User: The target is an Alvin_2107 family globule sulfur oxidation protein from Thiofilum.

Target sequence, possibly a single domain: MNQQYYQAVVTMEQAGTDPEFVQGFQCGYLLIPEREEQRITSAYEAGYAAGKEHDLAAYKQWTQTRK

Starting minibinder: SLMSLREYITRLIEEDEDLKKLKNYEKVRNNIYYLVDLVEIEGASEKEVLKVLKDIVEGMDSKDRRMLTFYADEILKFRREN

Computed backbone of the complex, before any changes:
């Protein structure tokens, strides 16, 4: 049933998305509690918000294809 | 449901070729069954399961995390429906 989540993460992996963003997204989508504040990076925070909002496009700002 | 949570999840795992291809298949599978036992035997709430997941997923790469969280979601859905 969670095929949209699963496929979104596969897409992010294939796009070379910042691993911290991907971890945040995965946690936010399922509402897994955030890591400790001192270990929250900008990418993780953006990912968590995107996951919580089910925003499947935000990852594009966190890929390495931007040169 | 006439099927137990463990039976349901075991059937999903047996049919999941992508899970079996993971480098860390046994570790991820063991964590899936740990969550099953947490719910089925220990009676953990959704909130308690999510707190346990916080610690488990911290050290995983995205593929392992994706697989584990897919099953965690199935476990929690089963709990809500049964």
């Amino acid at each position: 049933m969670n095929q949209q989540y699963y496929q979104a993460v596969v897409t992010m992996e294939q796009a070379g998305t910042d691993p911290e963003f991907v971890q945040g997204f995965q946690c936010g989508y399922l509402l897994i509690p955030e890591r400790e504040e001192q270990r929250i990076t900008s990418a993780y925070e953006a990912g968590y918000a995107a996951g919580k909002e089910h925003d499947l496009a935000a990852y594009k700002q966190w890929t390495q294809t931007r040169k | 449901s006439l099927m137990s949570l463990r039976e349901y999840i075991t059937r999903l795992i047996e049919e999941d070729e992508d899970l079996k291809k993971l480098k860390n298949y046994e570790k991820v599978r063991n964590n899936i069954y740990y969550l099953v036992d947490l719910v089925e035997i220990e009676g953990a709430s959704e909130k308690e399961v999510l707190k346990v997941l916080k610690d488990i997923v911290e050290g995983m790469d995205s593929k392992d995390r994706r697989m584990l969280t897919f099953y965690a979601d199935e476990i929690l859905k089963f709990r809500r429906e049964n």

Advisor: All structures and binding changes here are computational predictions, not measurements.

User: What does Tyr71Ile do, in the binder's helix 5?

Advisor: Tyr71Ile ranks far higher and becomes the working design. The tyrosine has no consistent contact with the target, and isoleucine only grazes target Met1. Elsewhere, binder Asp18 gains a hydrogen bond to target Tyr6 and binder Lys54 to the backbone of target Glu34, while binder Glu58 loses its hydrogen bond to target Gln23. The benefit is probably indirect, with the smaller side chain letting the helices settle differently.

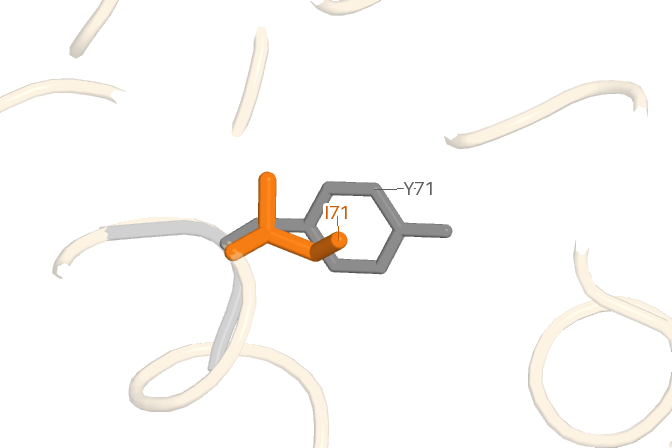
Tyr71Ile, with the old side chain gray and the new one orange; target residues, blue in close-ups, are too distant to appear here. These views use one predicted model apiece and draw its polar contacts as dashes; a bond that most other predictions lack is treated as absent in the text.

User: And Arg65Gln, in the same helix?

Advisor: Arg65Gln is predicted to bind much more weakly, so arginine stays. Arginine lies against target Gln23 and Gln26 and hydrogen-bonds to the latter. Glutamine keeps that packing but bonds to target Gln23 instead. Binder Ser62 loses its packing with target Glu13 and its backbone bond to target Gln26, and binder Lys54 loses its new bond, suggesting a disturbance beyond the mutated site.

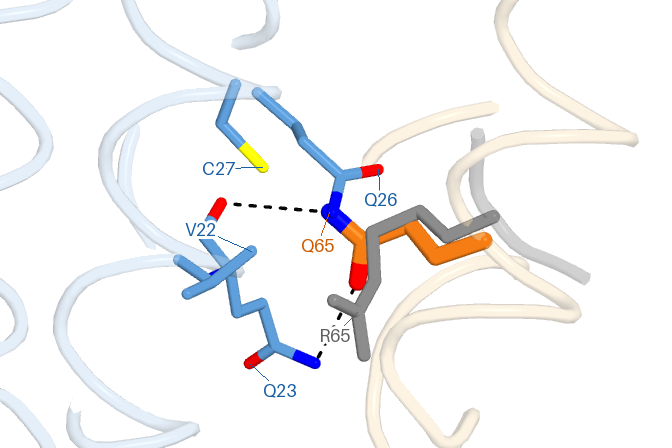
Arg65Gln beside target Val22, Gln23, Gln26 and Cys27.

User: What about reversing the charge with Arg65Glu?

Advisor: Arg65Glu ranks far lower and is dropped. Glutamate touches the same target glutamines, but also trades the Gln26 hydrogen bond for one to Gln23. The backbone of binder Val57 gains a bond to target Gln23, while binder Lys54 lets go of target Glu34. A carboxylate cannot donate hydrogen bonds as arginine does, which may contribute.

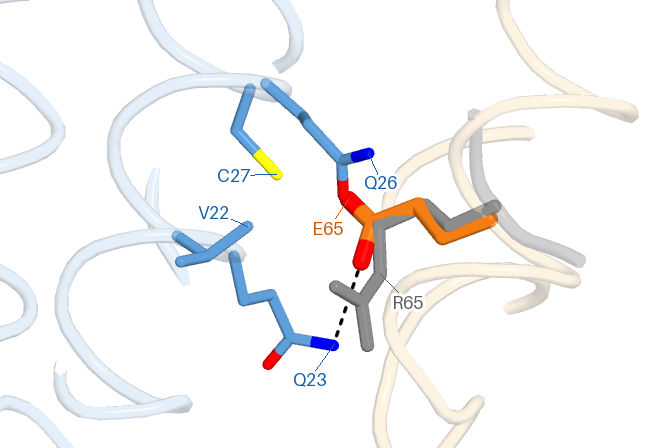
Arg65Glu with target Val22, Gln23, Gln26 and Cys27.

User: How does Arg65Lys compare?

Advisor: Arg65Lys is a far poorer predicted binder than the working design. Its placement on the target is too uncertain to say what replaces arginine's contacts. Positive charge alone appears insufficient here.

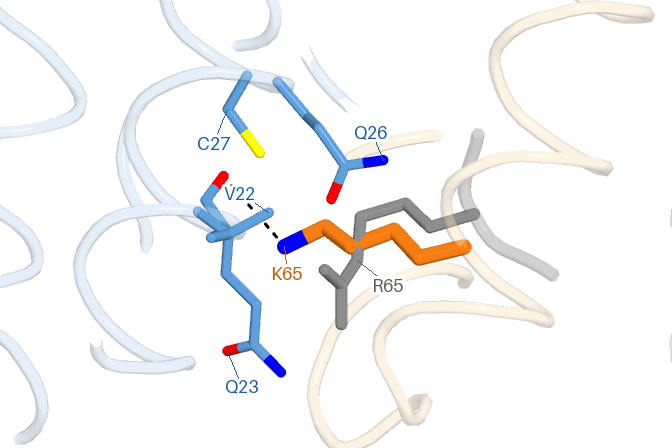
Arg65Lys near target Val22, Gln23, Gln26 and Cys27.

User: What happens with Asp73Met, further along helix 5?

Advisor: Asp73Met is expected to help, and joins Tyr71Ile in the working design. Aspartate rests against target Leu30, whereas methionine reaches target Asn2, Tyr5 and Tyr29 as well. A flexible, nonpolar chain plausibly suits these rings and the leucine better than a short, charged one that prefers water. Binder Leu50 also gains contact with target Leu30 and binder Glu74 hydrogen-bonds to target Asn2, although binder Phe70 leaves target Met1.

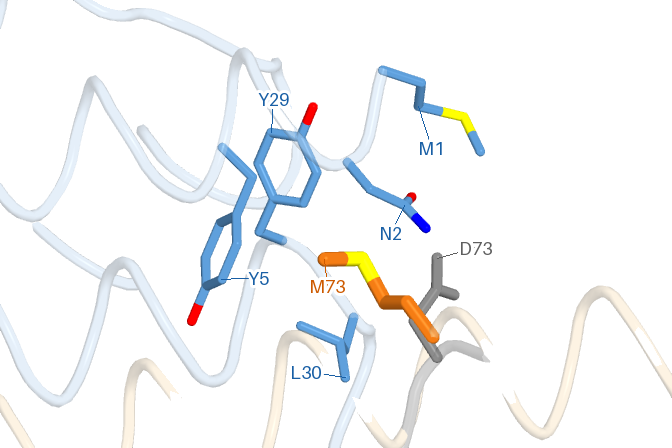
Asp73Met among target Met1, Asn2, Tyr5, Tyr29 and Leu30.

User: How about Glu58Asp, in helix 4?

Advisor: Glu58Asp leaves predicted binding about the same, so glutamate remains. Glutamate forms salt bridges with target Arg35 and Arg39, and the shorter aspartate retains only the one to Arg39. The bridge to target Arg35 therefore seems dispensable.

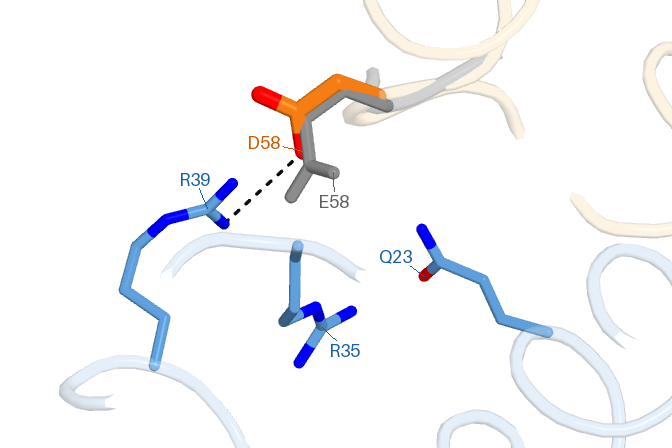
Glu58Asp with target Gln23, Arg35 and Arg39.

User: And Thr69Ile, in helix 5?

Advisor: Thr69Ile ranks about level with the working design and is not kept. Threonine hydrogen-bonds to target Tyr5 and sits against both it and target Leu30. Isoleucine gives up that bond but adds contact with target Gln26 and Ile32, while binder Phe70 meets target Tyr5. The extra packing may just offset the missing hydroxyl.

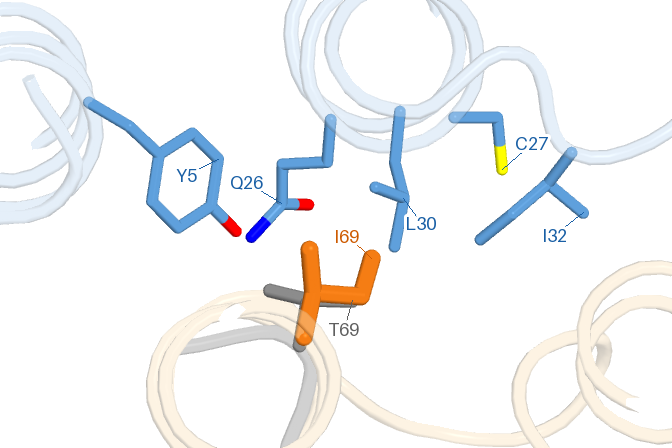
Thr69Ile among target Tyr5, Gln26, Cys27, Leu30 and Ile32.

User: What does Lys51Ala do in helix 4?

Advisor: Lys51Ala is expected to make little difference, and lysine stays. Either side chain only brushes target Pro33, as befits a peripheral position. Binder Glu58 loses its salt bridge to target Arg35, again at no evident cost.

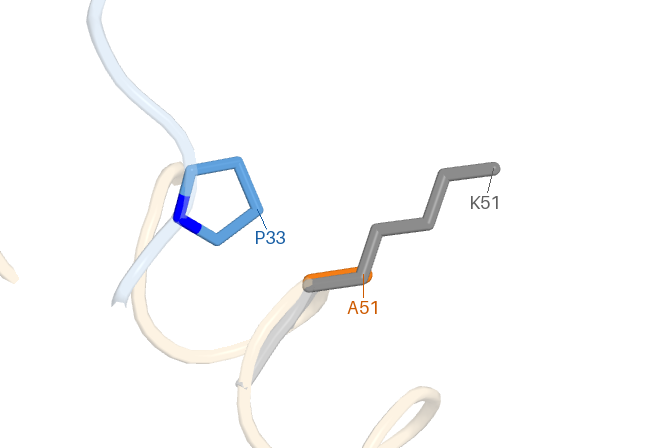
Lys51Ala beside target Pro33.

User: What about an aromatic side chain, with Arg65Trp?

Advisor: Arg65Trp is expected to hurt greatly and is set aside. Tryptophan covers target Cys27 and Ile32 in addition to Gln23 and Gln26, but lacks arginine's hydrogen bond. Binder Ser62 loses packing with target Glu13 and its backbone bond to target Gln26, and binder Asp18 loses its bond to target Tyr6. The rigid ring may gain surface by displacing its neighbours.

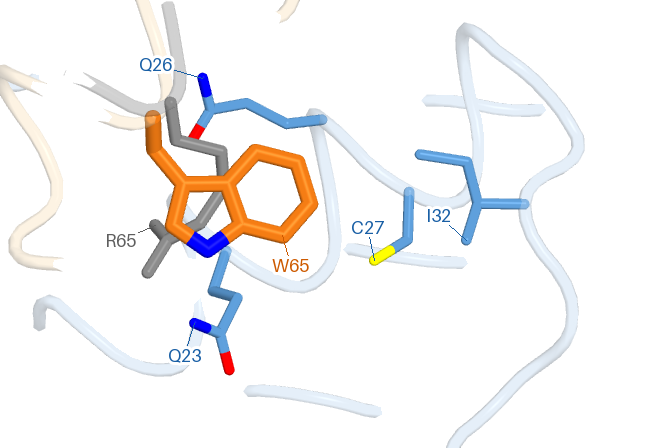
Arg65Trp with target Gln23, Gln26, Cys27 and Ile32.

User: How does Lys63Arg fare, early in helix 5?

Advisor: Lys63Arg is a comparable predicted binder, so the working design stands. Both side chains only skim target Glu13, and arginine makes no salt bridge there despite the opposite charges. Binder Glu58 loses its bridge to target Arg35 in this candidate too.

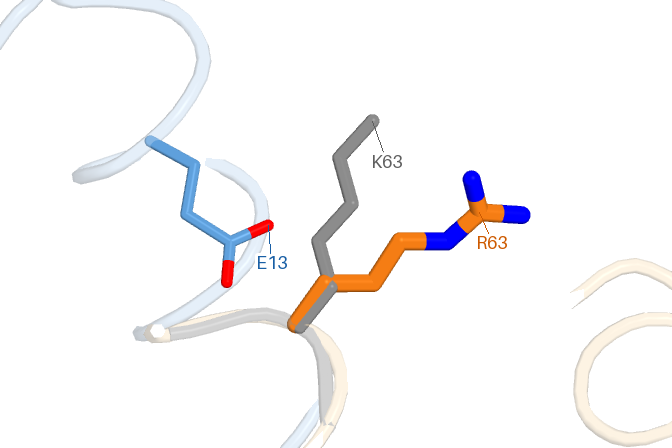
Lys63Arg beside target Glu13.

User: What does Arg65Gln do now that the binder carries Met73?

Advisor: Arg65Gln still ranks far lower and is discarded. Packing persists, but the hydrogen bond to target Gln26 gives way to one with the backbone of target Gln23. Binder Met60, Ser62 and Arg66 pick up contacts, while binder Leu50, Lys54 and Glu58 lose their links to target Ile32, Glu34 and Arg35, respectively. Helix 4 may be loosening from that target loop.

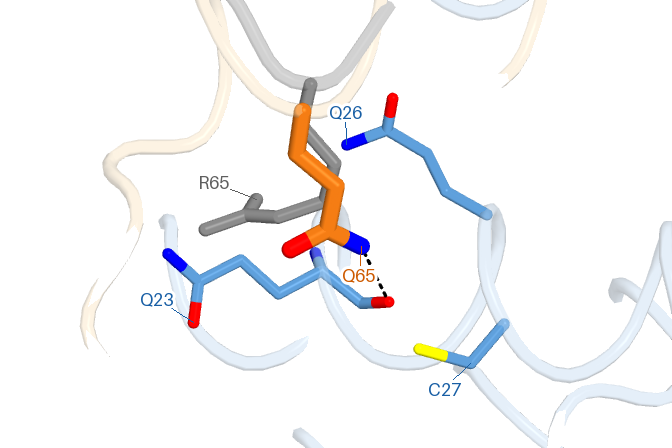
Arg65Gln near target Gln23, Gln26 and Cys27.

User: And the mutation Lys63Pro?

Advisor: Lys63Pro is predicted to bind more tightly and enters the working design. Proline nestles against target Glu13, which lysine hardly reaches, and other contacts are unchanged. Although proline disrupts the middle of a helix, it often fits near the start. Here it may both add packing and steady the backbone next to binder Ser62.

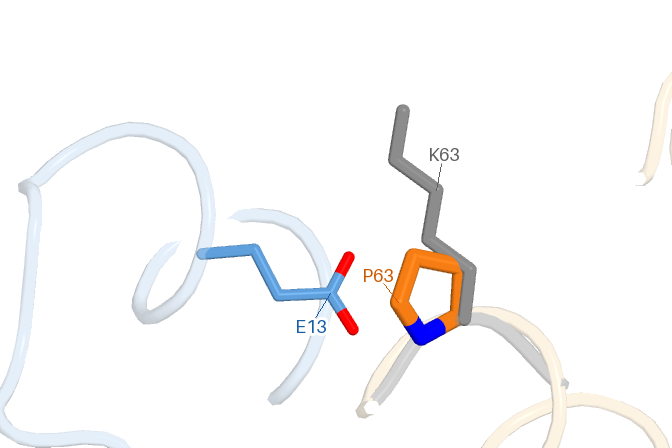
Lys63Pro with target Glu13.

User: What about Leu53Phe, in helix 4?

Advisor: Leu53Phe makes a much poorer predicted binder, so leucine is retained. Both residues contact target Ile32, but with phenylalanine, binder Leu50 separates from that isoleucine and binder Thr69 loses its bond to target Tyr5. Binder Asp18, Lys54 and Ser62 gain contacts that apparently cannot compensate. The larger ring probably crowds a spot that leucine already fills.

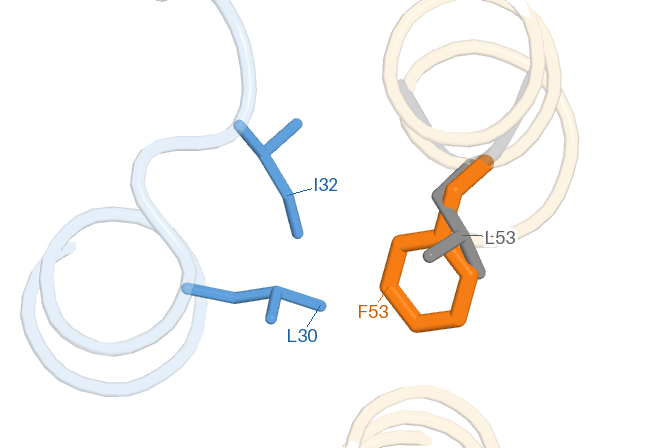
Leu53Phe beside target Leu30 and Ile32.

User: What happens when Arg65Gly removes the side chain?

Advisor: Arg65Gly ranks about the same as the working design and is not adopted. Glycine loses arginine's packing and hydrogen bond, scarcely reaching target Gln26. Binder Leu50 parts from target Leu30, and binder Lys54 from target Glu34. However, the backbones of binder Val57 and Met60 now bond to target Gln23, and the valine also rests against it. Arginine is thus not indispensable; the vacated space may allow a compensating fit.

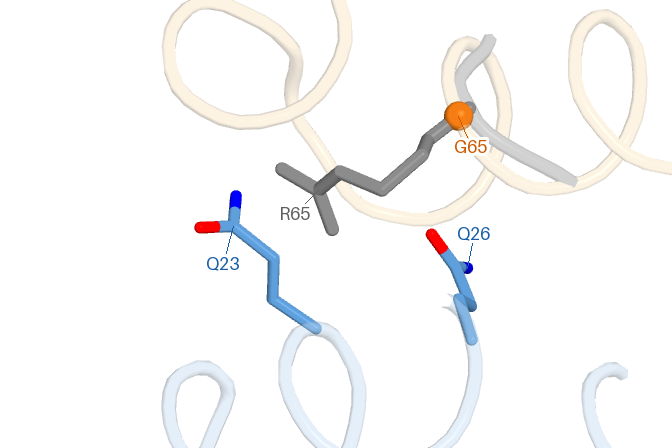
Arg65Gly with target Gln23 and Gln26.

User: And Arg65Gln with binder Pro63 in place?

Advisor: Arg65Gln is again expected to hurt greatly and is left out. Of arginine's contacts, only packing with target Gln26 survives. That target residue now bonds to the side chain of binder Ser62 instead of its backbone, and to the backbone of binder Arg66. Binder Lys54 loses its bond to target Glu34, but it does so with glycine too, so that alone cannot explain the drop.

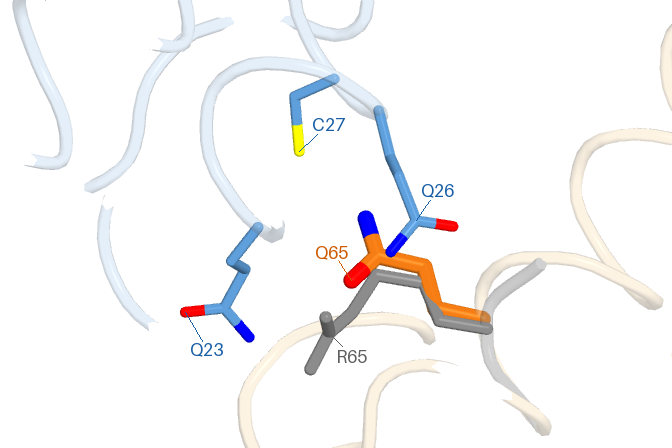
Arg65Gln alongside target Gln23, Gln26 and Cys27.

User: How does the Thr69Phe candidate do?

Advisor: Thr69Phe is predicted to bind more weakly, and threonine stays. The ring keeps contact with target Tyr5 and Leu30 and adds target Gln26, Cys27 and Ile32. It forfeits the hydrogen bond to target Tyr5, and binder Leu50 comes away from target Leu30. Since isoleucine loses the same bond without penalty, bulk is the likelier problem.

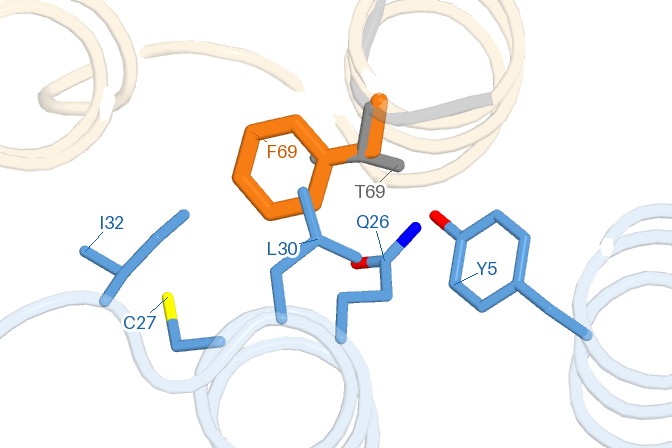
Thr69Phe among target Tyr5, Gln26, Cys27, Leu30 and Ile32.

User: What does Arg65His do?

Advisor: Arg65His ranks lower and is not carried forward. Histidine touches target Gln26 without arginine's hydrogen bond or its contact with target Gln23. Binder Val57, Ser62 and Arg66 gain bonds to these glutamines, but binder Leu50 loses packing with target Ile32, and binder Lys54 and Thr69 lose bonds to target Glu34 and Tyr5. Histidine may offer neither arginine's reach nor the room glycine leaves.

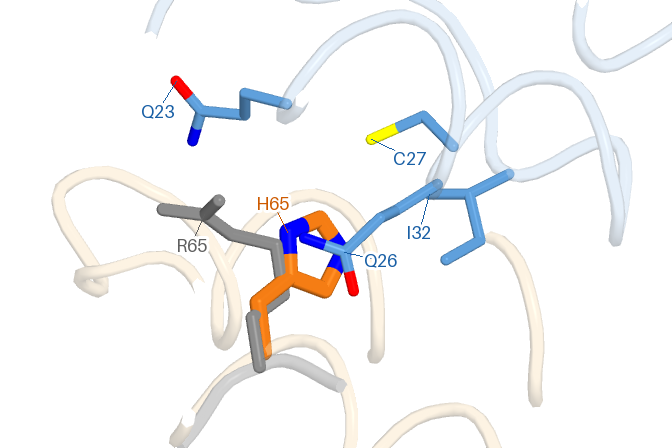
Arg65His with target Gln23, Gln26, Cys27 and Ile32.

User: Which design is best overall, and what does this target want from a binder?

Advisor: Tyr71Ile + Asp73Met + Lys63Pro ranks highest, far above the start, and its interface is predicted with confidence.

Final sequence: SLMSLREYITRLIEEDEDLKKLKNYEKVRNNIYYLVDLVEIEGASEKEVLKVLKDIVEGMDSPDRRMLTFIAMEILKFRREN

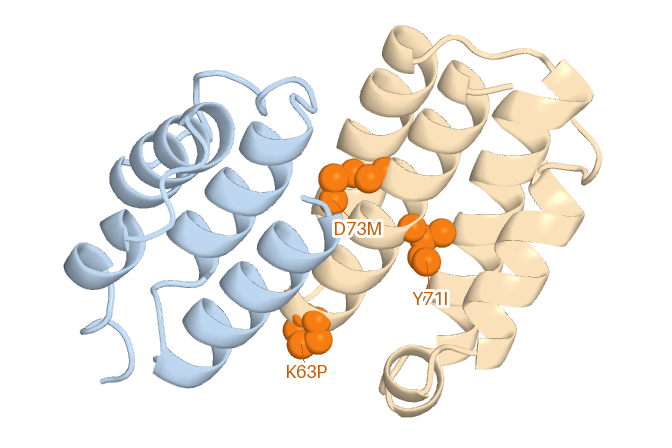
The final complex, with the target pale blue, the binder pale orange, and binder Pro63, Ile71 and Met73 as orange spheres.

The predictions favor an interface carried by binder helices 4 and 5. In helix 5, they favor proline at 63 against target Glu13, isoleucine over tyrosine at 71, and a long nonpolar chain at 73 across target Tyr5, Tyr29 and Leu30. Position 65 suits arginine, bonded to target Gln26, with only glycine matching it among the replacements tried. Position 69 suits a compact, branched threonine or isoleucine. Binder Ser62 and Arg66 engage target Glu13, and binder Arg66, Met67 and Phe70 gather around target Tyr6, though no mutation tests their importance.

In helix 4, the predictions favor leucine at 53, sharing target Ile32 with binder Leu50, and accept either acidic residue at 58 opposite target Arg39. Peripheral position 51 tolerates alanine.

They disfavor phenylalanine at binder positions 53 and 69, and glutamine, glutamate, lysine, histidine or tryptophan at 65. Touching more of this target is not enough: a side chain is expected to help when it also fits with the contacts its neighbours make.